The target is a flagellar brake protein from Nitrospinaceae, possibly just one domain of it: MKVVTKNGLPLGLGIRVQSSVRGEQHRVSIRGWMDNQYIIADIPNFHGEVIRLAPQTGVTINYTIDGTFVSFKTAVLHTFYQAVSLMILDFPRNFETYNLRRHQRQRAHFPLAFSIEENAVSPKQGTIRDISIKGALIIHSDMLQKGDRVFLNFQLQTGNLANLPAEVRNIRVNKKNGSEQFVSGLQFLHPHDDQVRVLREFVETRLNDRRNLKRA

The starting design is a minibinder of 91 residues: MIYYVDGDQVNDPEIRRLMERVTRALARELGLPERRVAIVDIDPDFGTAAFLLRDGRLVEVEYDEDEDGDITIRRITVLGRVKNYLPPEEQ

Predicted complex (target, then binder):
Amino acid sequence: MKVVTKNGLPLGLGIRVQSSVRGEQHRVSIRGWMDNQYIIADIPNFHGEVIRLAPQTGVTINYTIDGTFVSFKTAVLHTFYQAVSLMILDFPRNFETYNLRRHQRQRAHFPLAFSIEENAVSPKQGTIRDISIKGALIIHSDMLQKGDRVFLNFQLQTGNLANLPAEVRNIRVNKKNGSEQFVSGLQFLHPHDDQVRVLREFVETRLNDRRNLKRA
Amino acid sequence: MIYYVDGDQVNDPEIRRLMERVTRALARELGLPERRVAIVDIDPDFGTAAFLLRDGRLVEVEYDEDEDGDITIRRITVLGRVKNYLPPEEQ
Repeated sequence: MKVVTKNGLPLGLGIRVQSSVRGEQHRVSIRGWMDNQYIIADIPNFHGEVIRLAPQTGVTINYTIDGTFVSFKTAVLHTFYQAVSLMILDFPRNFETYNLRRHQRQRAHFPLAFSIEENAVSPKQGTIRDISIKGALIIHSDMLQKGDRVFLNFQLQTGNLANLPAEVRNIRVNKKNGSEQFVSGLQFLHPHDDQVRVLREFVETRLNDRRNLKRA
Repeated sequence: MIYYVDGDQVNDPEIRRLMERVTRALARELGLPERRVAIVDIDPDFGTAAFLLRDGRLVEVEYDEDEDGDITIRRITVLGRVKNYLPPEEQ
């Protein structure tokens, strides 16, 4: 996997720059890059004072994107101090990545039914926004409270999930397009082995698809 | 406080305040000053966060928030050790 360049480094991404000479960490923003050539970032400052980094100064770069922590070493190639204070960093050849969330959440867009009772006659309706083997984030229009227990019914490409119990971990209001809707984090409770396999297979399929789309 | 959270999360003042509260709670749990723990990710929807410790350990933190906004650390799991990380000089 290339250093986060597949989707680009978002302009304004906050990174931490740490000089090998001084060891100080400074937060700066990314301004641009070219794959395998360079990264452009703001020059660090401290209380409004520019922190000068000489060319060839070694630096360690740390940042988080999409739940992945990235760290690499590189060097300052050049600095500019005039109208805009910018530095050019060498593009890294090697980097470390760490998955900050043990169970990867996969973006999704599946309808679901949920209710306080198993096999309810008139279940509530919602949409899954993302899903992992441990839980799902759903969009819905119905009152729920933190700690509520619900049963979920939905279908994934890898199988059907019927009466999957879950607990509401958090609820927030999402005002988009002038409409109020709820976004709820649901933690699955003791899914059966068959349900776990359906969920795991779905997540693995999505991870494999993402790898196949990320062509170096 | 030094953190590496996704830019969108950093700009949300409610998320920023939550990050500060979770950081204080973790620092207290570990018996460290807050400057020795740096939050690098947070997932409020499920009550988890990630921190980079001064020695380069990257840890996952599970927390609970009560009705008063007080944070309790439930679990700390070491995710790995960042080899490139240079500890800040004593300052």

The site consists mostly of the target's strands and neighboring loops. Target F69, Y98 and L100 offer a nonpolar patch, which the binder covers with side chains from its own sheet and an adjoining loop. Target R101, R102, R105, R169 and R172 make another stretch strongly basic, and it faces several acidic binder residues. The binder's N-terminal loop lies by target R16 and T64, while its C-terminal loop runs past target E96, K73 and Q18.

Every structure and effect described here comes from prediction, not measurement. Each trial is compared with the reference, meaning the best design so far.

## Trial 1: F46I

With F46I, computed binding stays about the same. Binder F46 sits in a loop and rests against target R105 and G185, whereas isoleucine only grazes those residues and target R169. An aromatic ring can lie flat against an arginine in a way that a branched aliphatic side chain cannot, yet weakening this contact has no clear cost here. The starting design remains the reference.

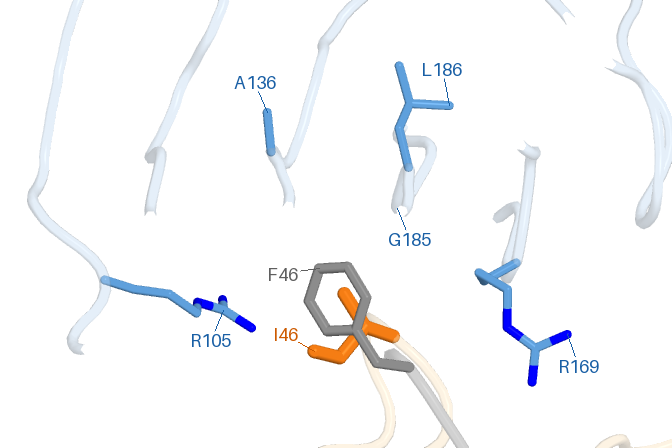
F46I near target R105, R169 and G185, with the old side chain in gray, the new one in orange and target residues in blue. Here and below, any dashes link polar atoms that lie close in one sampled model; only those that persist from model to model count as bonds in the text.

## Trial 2: D41F and P88E

Together, D41F and P88E are predicted to stabilize the complex. Binder D41, in the first strand, touches target L100 and forms a salt bridge with target R101. Phenylalanine gives up the bridge but lies against target G67, L100 and R101. In the binder's C-terminal loop, P88 hardly reaches the target, while E88 meets target G23 and E24. Nearby, binder N84 gains contact with target F72, and binder Y85 with target Q18 and Q25.

A ring plausibly suits the leucine and the aliphatic stem of the arginine better than a carboxylate does. The C-terminal loop also fits more closely, though, so neither substitution can take the credit alone. Both are carried forward in the new reference.

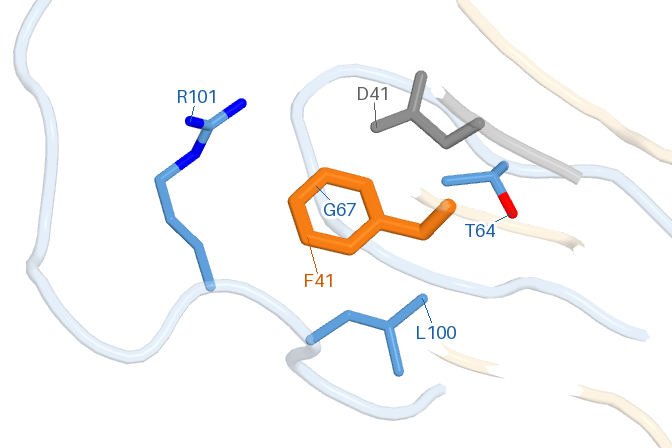
D41F with target T64, G67, L100 and R101.

## Trial 3: K83M

K83M leaves the ranking essentially unchanged. Binder K83, in the C-terminal loop, leans on target E96 and hydrogen bonds to it through the backbone. Methionine loses the packing and the positive charge but retains the hydrogen bond, which suggests that the main chain matters more than the side chain at this position. The reference keeps its lysine.

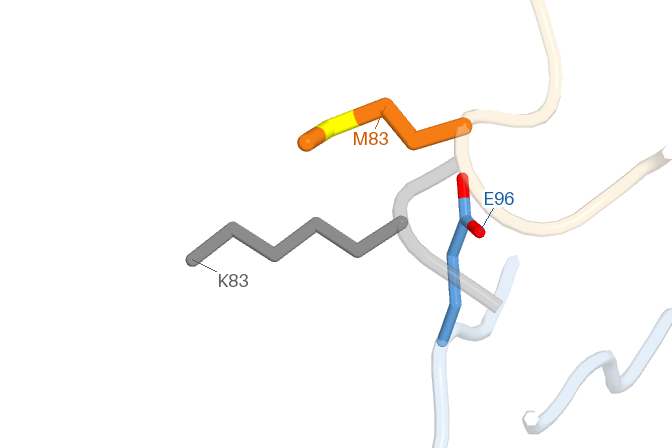
K83M beside target E96.

## Trial 4: V82I

Computed binding goes down with V82I. Binder V82, just past the last strand, nestles among target F69, E96 and Y98. Isoleucine still touches the aromatic residues but no longer packs against E96. It adds only a methylene group and is just as nonpolar, so the likely problem is shape: this spot may have little room to spare. Valine stays.

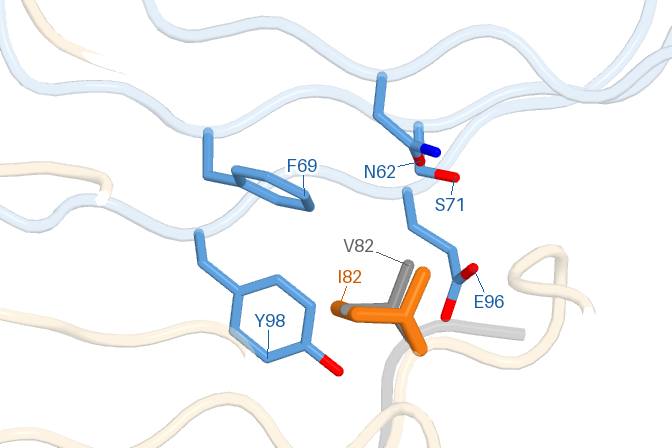
V82I with target F69, E96 and Y98, the old binder laid onto the new pose.

## Trial 5: D8E and V82Q

The design carrying D8E and V82Q ranks lower. Binder position 8, in the first helix, has no lasting target contact with either acid. At binder position 82, glutamine holds on to target F69 but loses E96 and Y98. The pose shifts, and the backbone hydrogen bond from binder V40 to target T64 disappears.

A longer, polar side chain seems a poor match for a spot lined by aromatic rings. That reading agrees with V82I in favoring a compact residue, although D8E may contribute too. Neither substitution is kept.

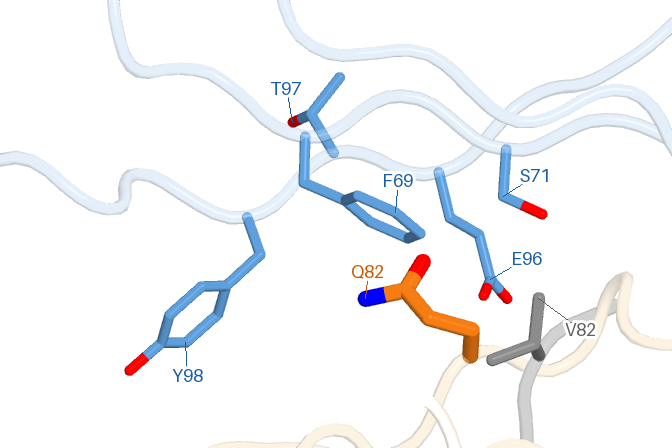
V82Q with target F69, S71, E96 and Y98.

## Trial 6: V10Y and N84K

V10Y with N84K is predicted to destabilize the complex severely. In the binder's first helix, tyrosine reaches target R27, where V10 had no steady contact. In the C-terminal loop, binder N84 is the center of a network: its backbone hydrogen bonds to target T60 and E96, and its side chain to target E96 and the backbone of S71. It also fits against target S71, F72 and K73. Lysine trades all of this for a hydrogen bond to target Q18, and the pose moves.

Asparagine's short amide can both donate and accept hydrogen bonds close to the main chain, which lysine cannot reproduce. The lost network is the likeliest cause, though V10Y is not tested separately. The reference is unchanged.

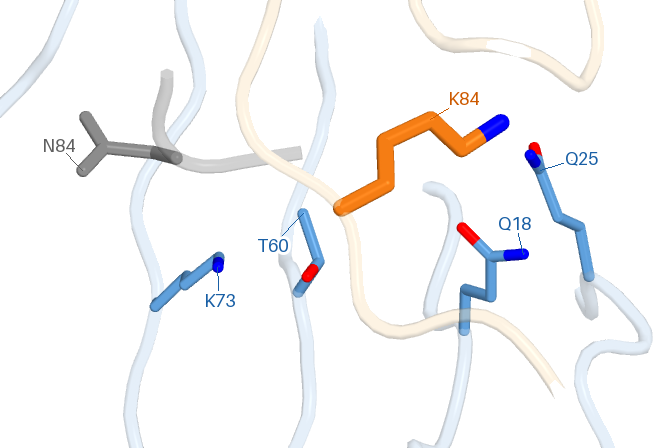
N84K with target Q18, Q25, T60 and K73, the old binder laid onto the new pose.

## Trial 7: T48D and A50E

Introducing T48D and A50E makes computed binding go down. Both lie in the binder's second strand. T48 has no steady target contact, and aspartate adds a salt bridge to target R102. E50 touches target L100, as alanine did, but brings a charge up to that nonpolar side chain. The binder shifts, its F41 leaves target G67 and L100, and its V40 loses the hydrogen bond to target T64.

Crowding a carboxylate against the leucine may cost more than the new salt bridge returns, but the two effects cannot be separated. Both substitutions are dropped.

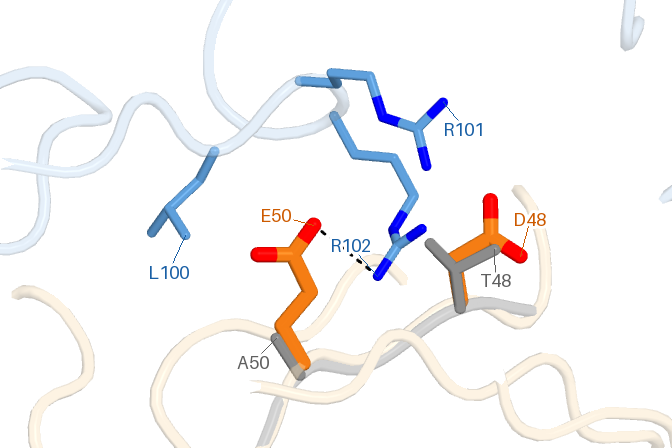
T48D and A50E with target L100, R101 and R102, the old binder laid onto the new pose.

## Trial 8: Y3W

Y3W ranks about level with the reference. Binder Y3, in the N-terminal loop, only brushes target R16, while the larger tryptophan lies against target R16 and Q25. Elsewhere, the salt bridge between binder E62 and target R102 is lost. Covering more of this polar surface brings no net predicted gain, and tyrosine is retained.

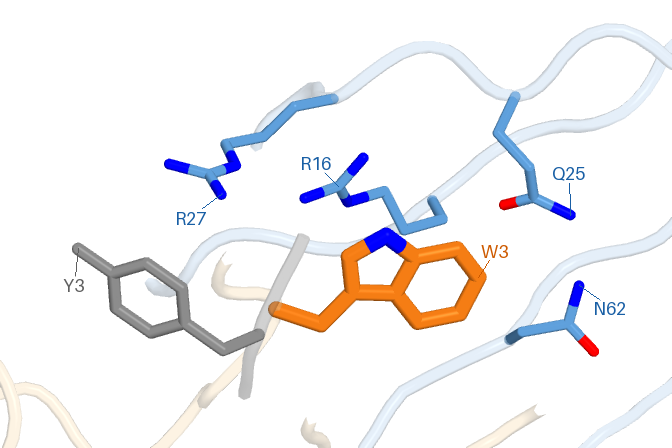
Y3W with target R16, Q25 and R27, the old binder laid onto the new pose.

## Trial 9: E14D

Computed binding holds steady with E14D. Binder E14, in the second helix, has no consistent contact with the target. Aspartate keeps the negative charge and touches target K146, though without forming a salt bridge. The contact appears to be peripheral, and the substitution is not adopted.

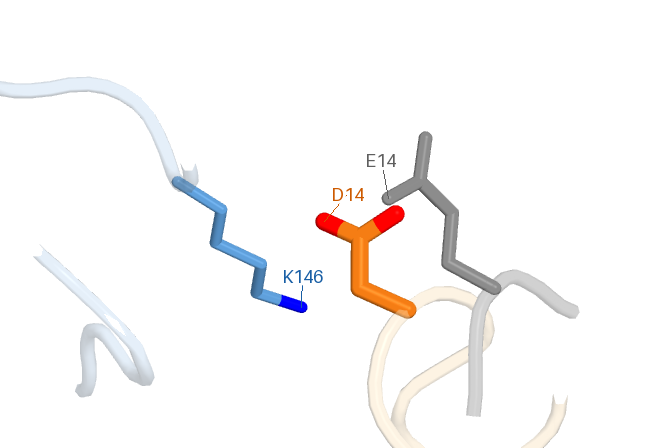
E14D near target K146.

## Trial 10: D6V and E62A

Combining D6V and E62A has little effect on the predicted stability of the complex. In the binder's N-terminal loop, D6 has no steady partner, whereas valine settles against target G14, I15, R16 and R27. In the third strand, alanine removes binder E62's packing and salt bridge with target R102. The pose shifts, and binder V82 loses touch with target Y98.

New nonpolar contact may offset these losses, or none of the changes may matter much. The reference stays as it is.

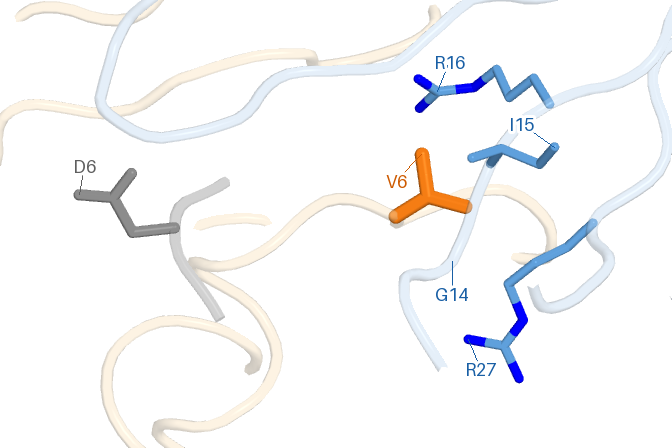
D6V with target G14, I15, R16 and R27, the old binder laid onto the new pose.

## Trial 11: A50L and Y85E

The variant with A50L and Y85E ranks much the same as the reference. Leucine at binder position 50 keeps the contact with target L100. In the C-terminal loop, binder Y85 lies on target Q18 and Q25, while glutamate leaves them and only skims target K73.

As in trial 7, the pose shifts, binder F41 comes away from target G67 and L100, and binder V40 loses its bond to target T64. Those losses alone therefore do not explain the earlier drop. Position 50 may accept a larger nonpolar residue more readily than a charged one, although the partner substitutions differ. Neither change is carried forward.

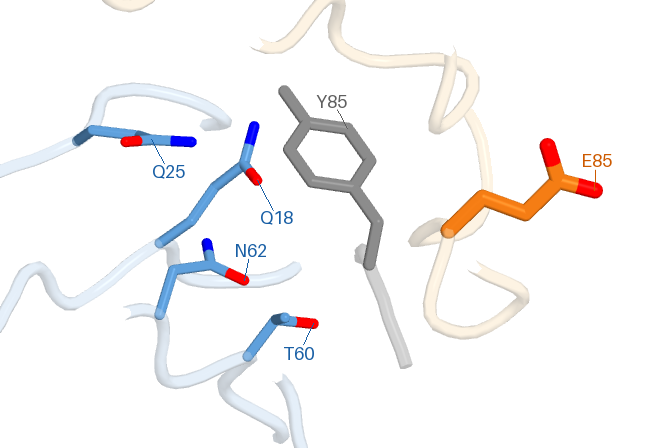
Y85E with target Q18, Q25, T60 and N62.

## Trial 12: G47A and V59I

Computed binding goes up with G47A and V59I. Binder G47, in the second strand, has no steady target contact, but alanine's methyl group meets target R169. Next door, binder F46 gains contact with target A136 and L137, and the backbone of binder Y63 hydrogen bonds to target R169. Position 59, in the third strand, makes no sustained target contact as either valine or isoleucine.

Alanine may fill a small gap and stiffen the backbone beside F46, while isoleucine could help packing within the binder. Their shares are unknown, and both enter the new reference.

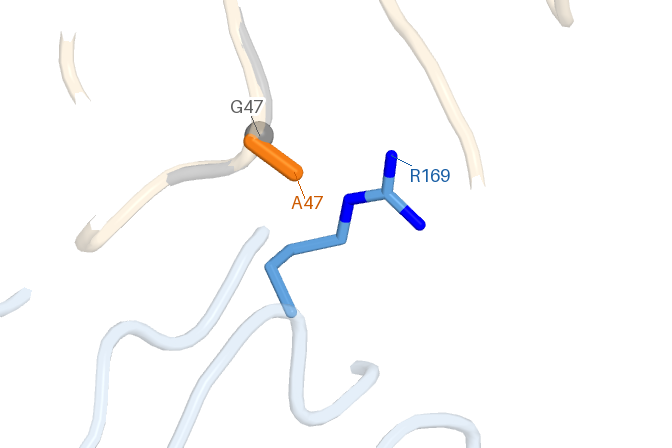
G47A beside target R169, the old binder laid onto the new pose.

## Trial 13: R81D

R81D is predicted to destabilize the complex. Binder R81, in the fourth strand, hydrogen bonds to target Y98 through its backbone, and aspartate does the same, so the direct contact does not explain the result. Further along the chain, binder N84 loses its backbone hydrogen bond to target K73, and binder E88 its hydrogen bond to target Q25. Reversing the charge, with a residue less suited to strands, may unsettle the loop that follows. Arginine stays in the reference.

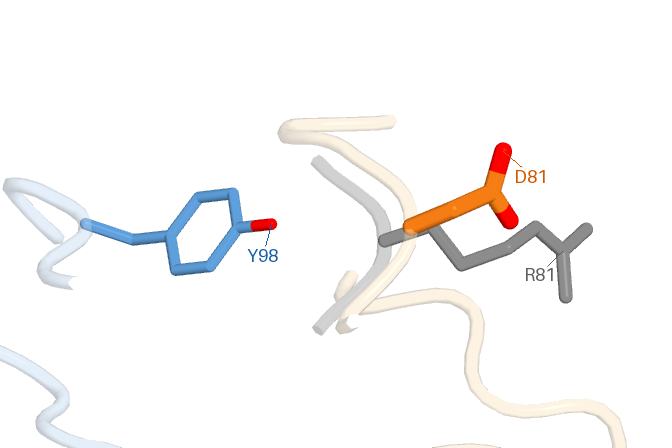
R81D beside target Y98.

## Trial 14: F41K and N84R

With F41K and N84R, the design ranks far lower. Lysine at binder position 41 abandons the ring's contacts with target G67, L100 and R101, and puts a positive charge near a basic stretch. Arginine at binder position 84 touches target N94 but loses the whole network with target T60, S71, F72, K73 and E96. The pose shifts as well.

Either substitution could be costly. Still, this trial and trial 6 both replace N84 with a long, basic side chain, and both fall sharply, which points to that position's importance. The reference keeps F41 and N84.

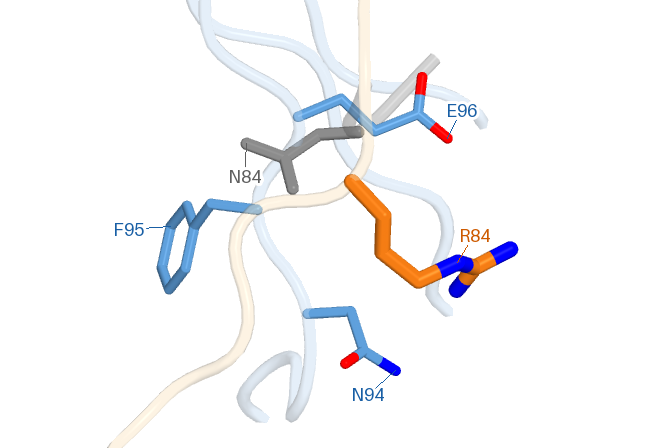
N84R with target N94, F95 and E96, the old binder laid onto the new pose.

## Trial 15: E60H

E60H ranks higher than the reference. Binder E60, in the third strand, formed a salt bridge with target R102 in the starting design, but by now it only rests against it. Histidine preserves that contact, and binder T77 and L79 close in on the same arginine. Binder D43 gains a salt bridge with target R101, while binder E62 loses its bridge to target R102.

A flat imidazole ring may give the arginine a better surface to lie on than an unpaired carboxylate does. The substitution is carried forward.

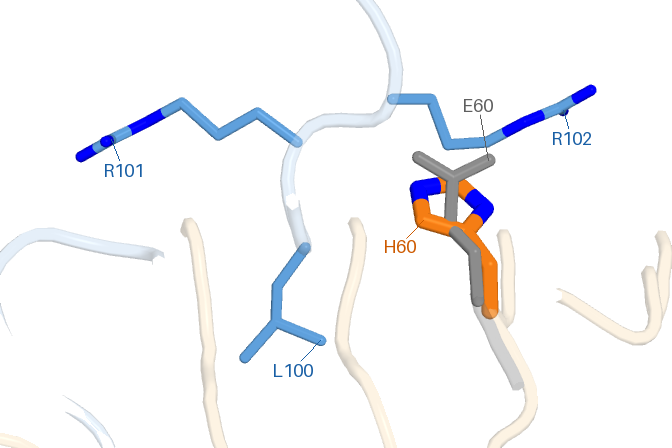
E60H with target L100, R101 and R102.

## The final design

The best design overall carries D41F, G47A, V59I, E60H and P88E. It ranks far higher than the start, and its interface is predicted with confidence.

Its sequence is: MIYYVDGDQVNDPEIRRLMERVTRALARELGLPERRVAIVFIDPDFATAAFLLRDGRLIHVEYDEDEDGDITIRRITVLGRVKNYLPEEEQ

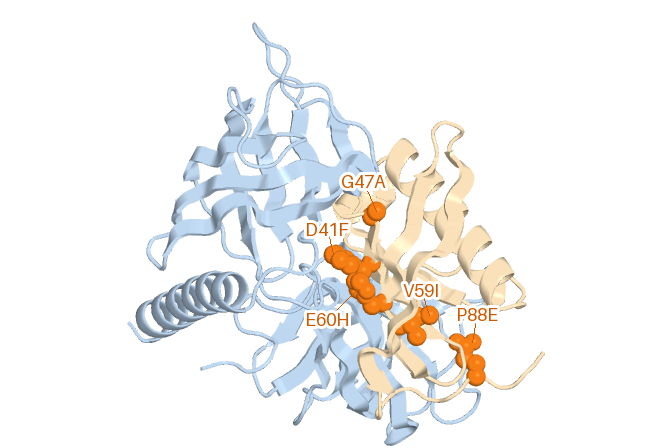
The whole final complex, with the target in pale blue, the binder in pale orange and side chains that differ from the start as orange spheres.

## What this target wants

The predictions favor a precise fit in the binder's C-terminal loop. That means asparagine at position 84, hydrogen bonding to the target around S71 and E96, and a compact valine at 82 against target F69 and Y98. Arginine is preferred to aspartate at binder position 81, while the side chain at 83 appears more forgiving.

Around target L100, the favored surface is nonpolar, with binder F41, A50, L58 and L79. The target's arginines take a mixture of salt bridges and packing: binder D43, D45 and D64 supply the charges, H60 lies against target R102, and A47 against target R169. The support for F41 and A47, like that for I59 and E88, comes only from paired substitutions.

The changes to avoid, on these predictions, are long basic residues at binder position 84, larger side chains at 82, aspartate at 81, and acids added together at 48 and 50. Extra contacts at binder positions 3, 6 and 14 bring no clear predicted benefit, so the better-supported course is to preserve the fit at 82 and 84 and refine the packing around target L100, R102 and R169.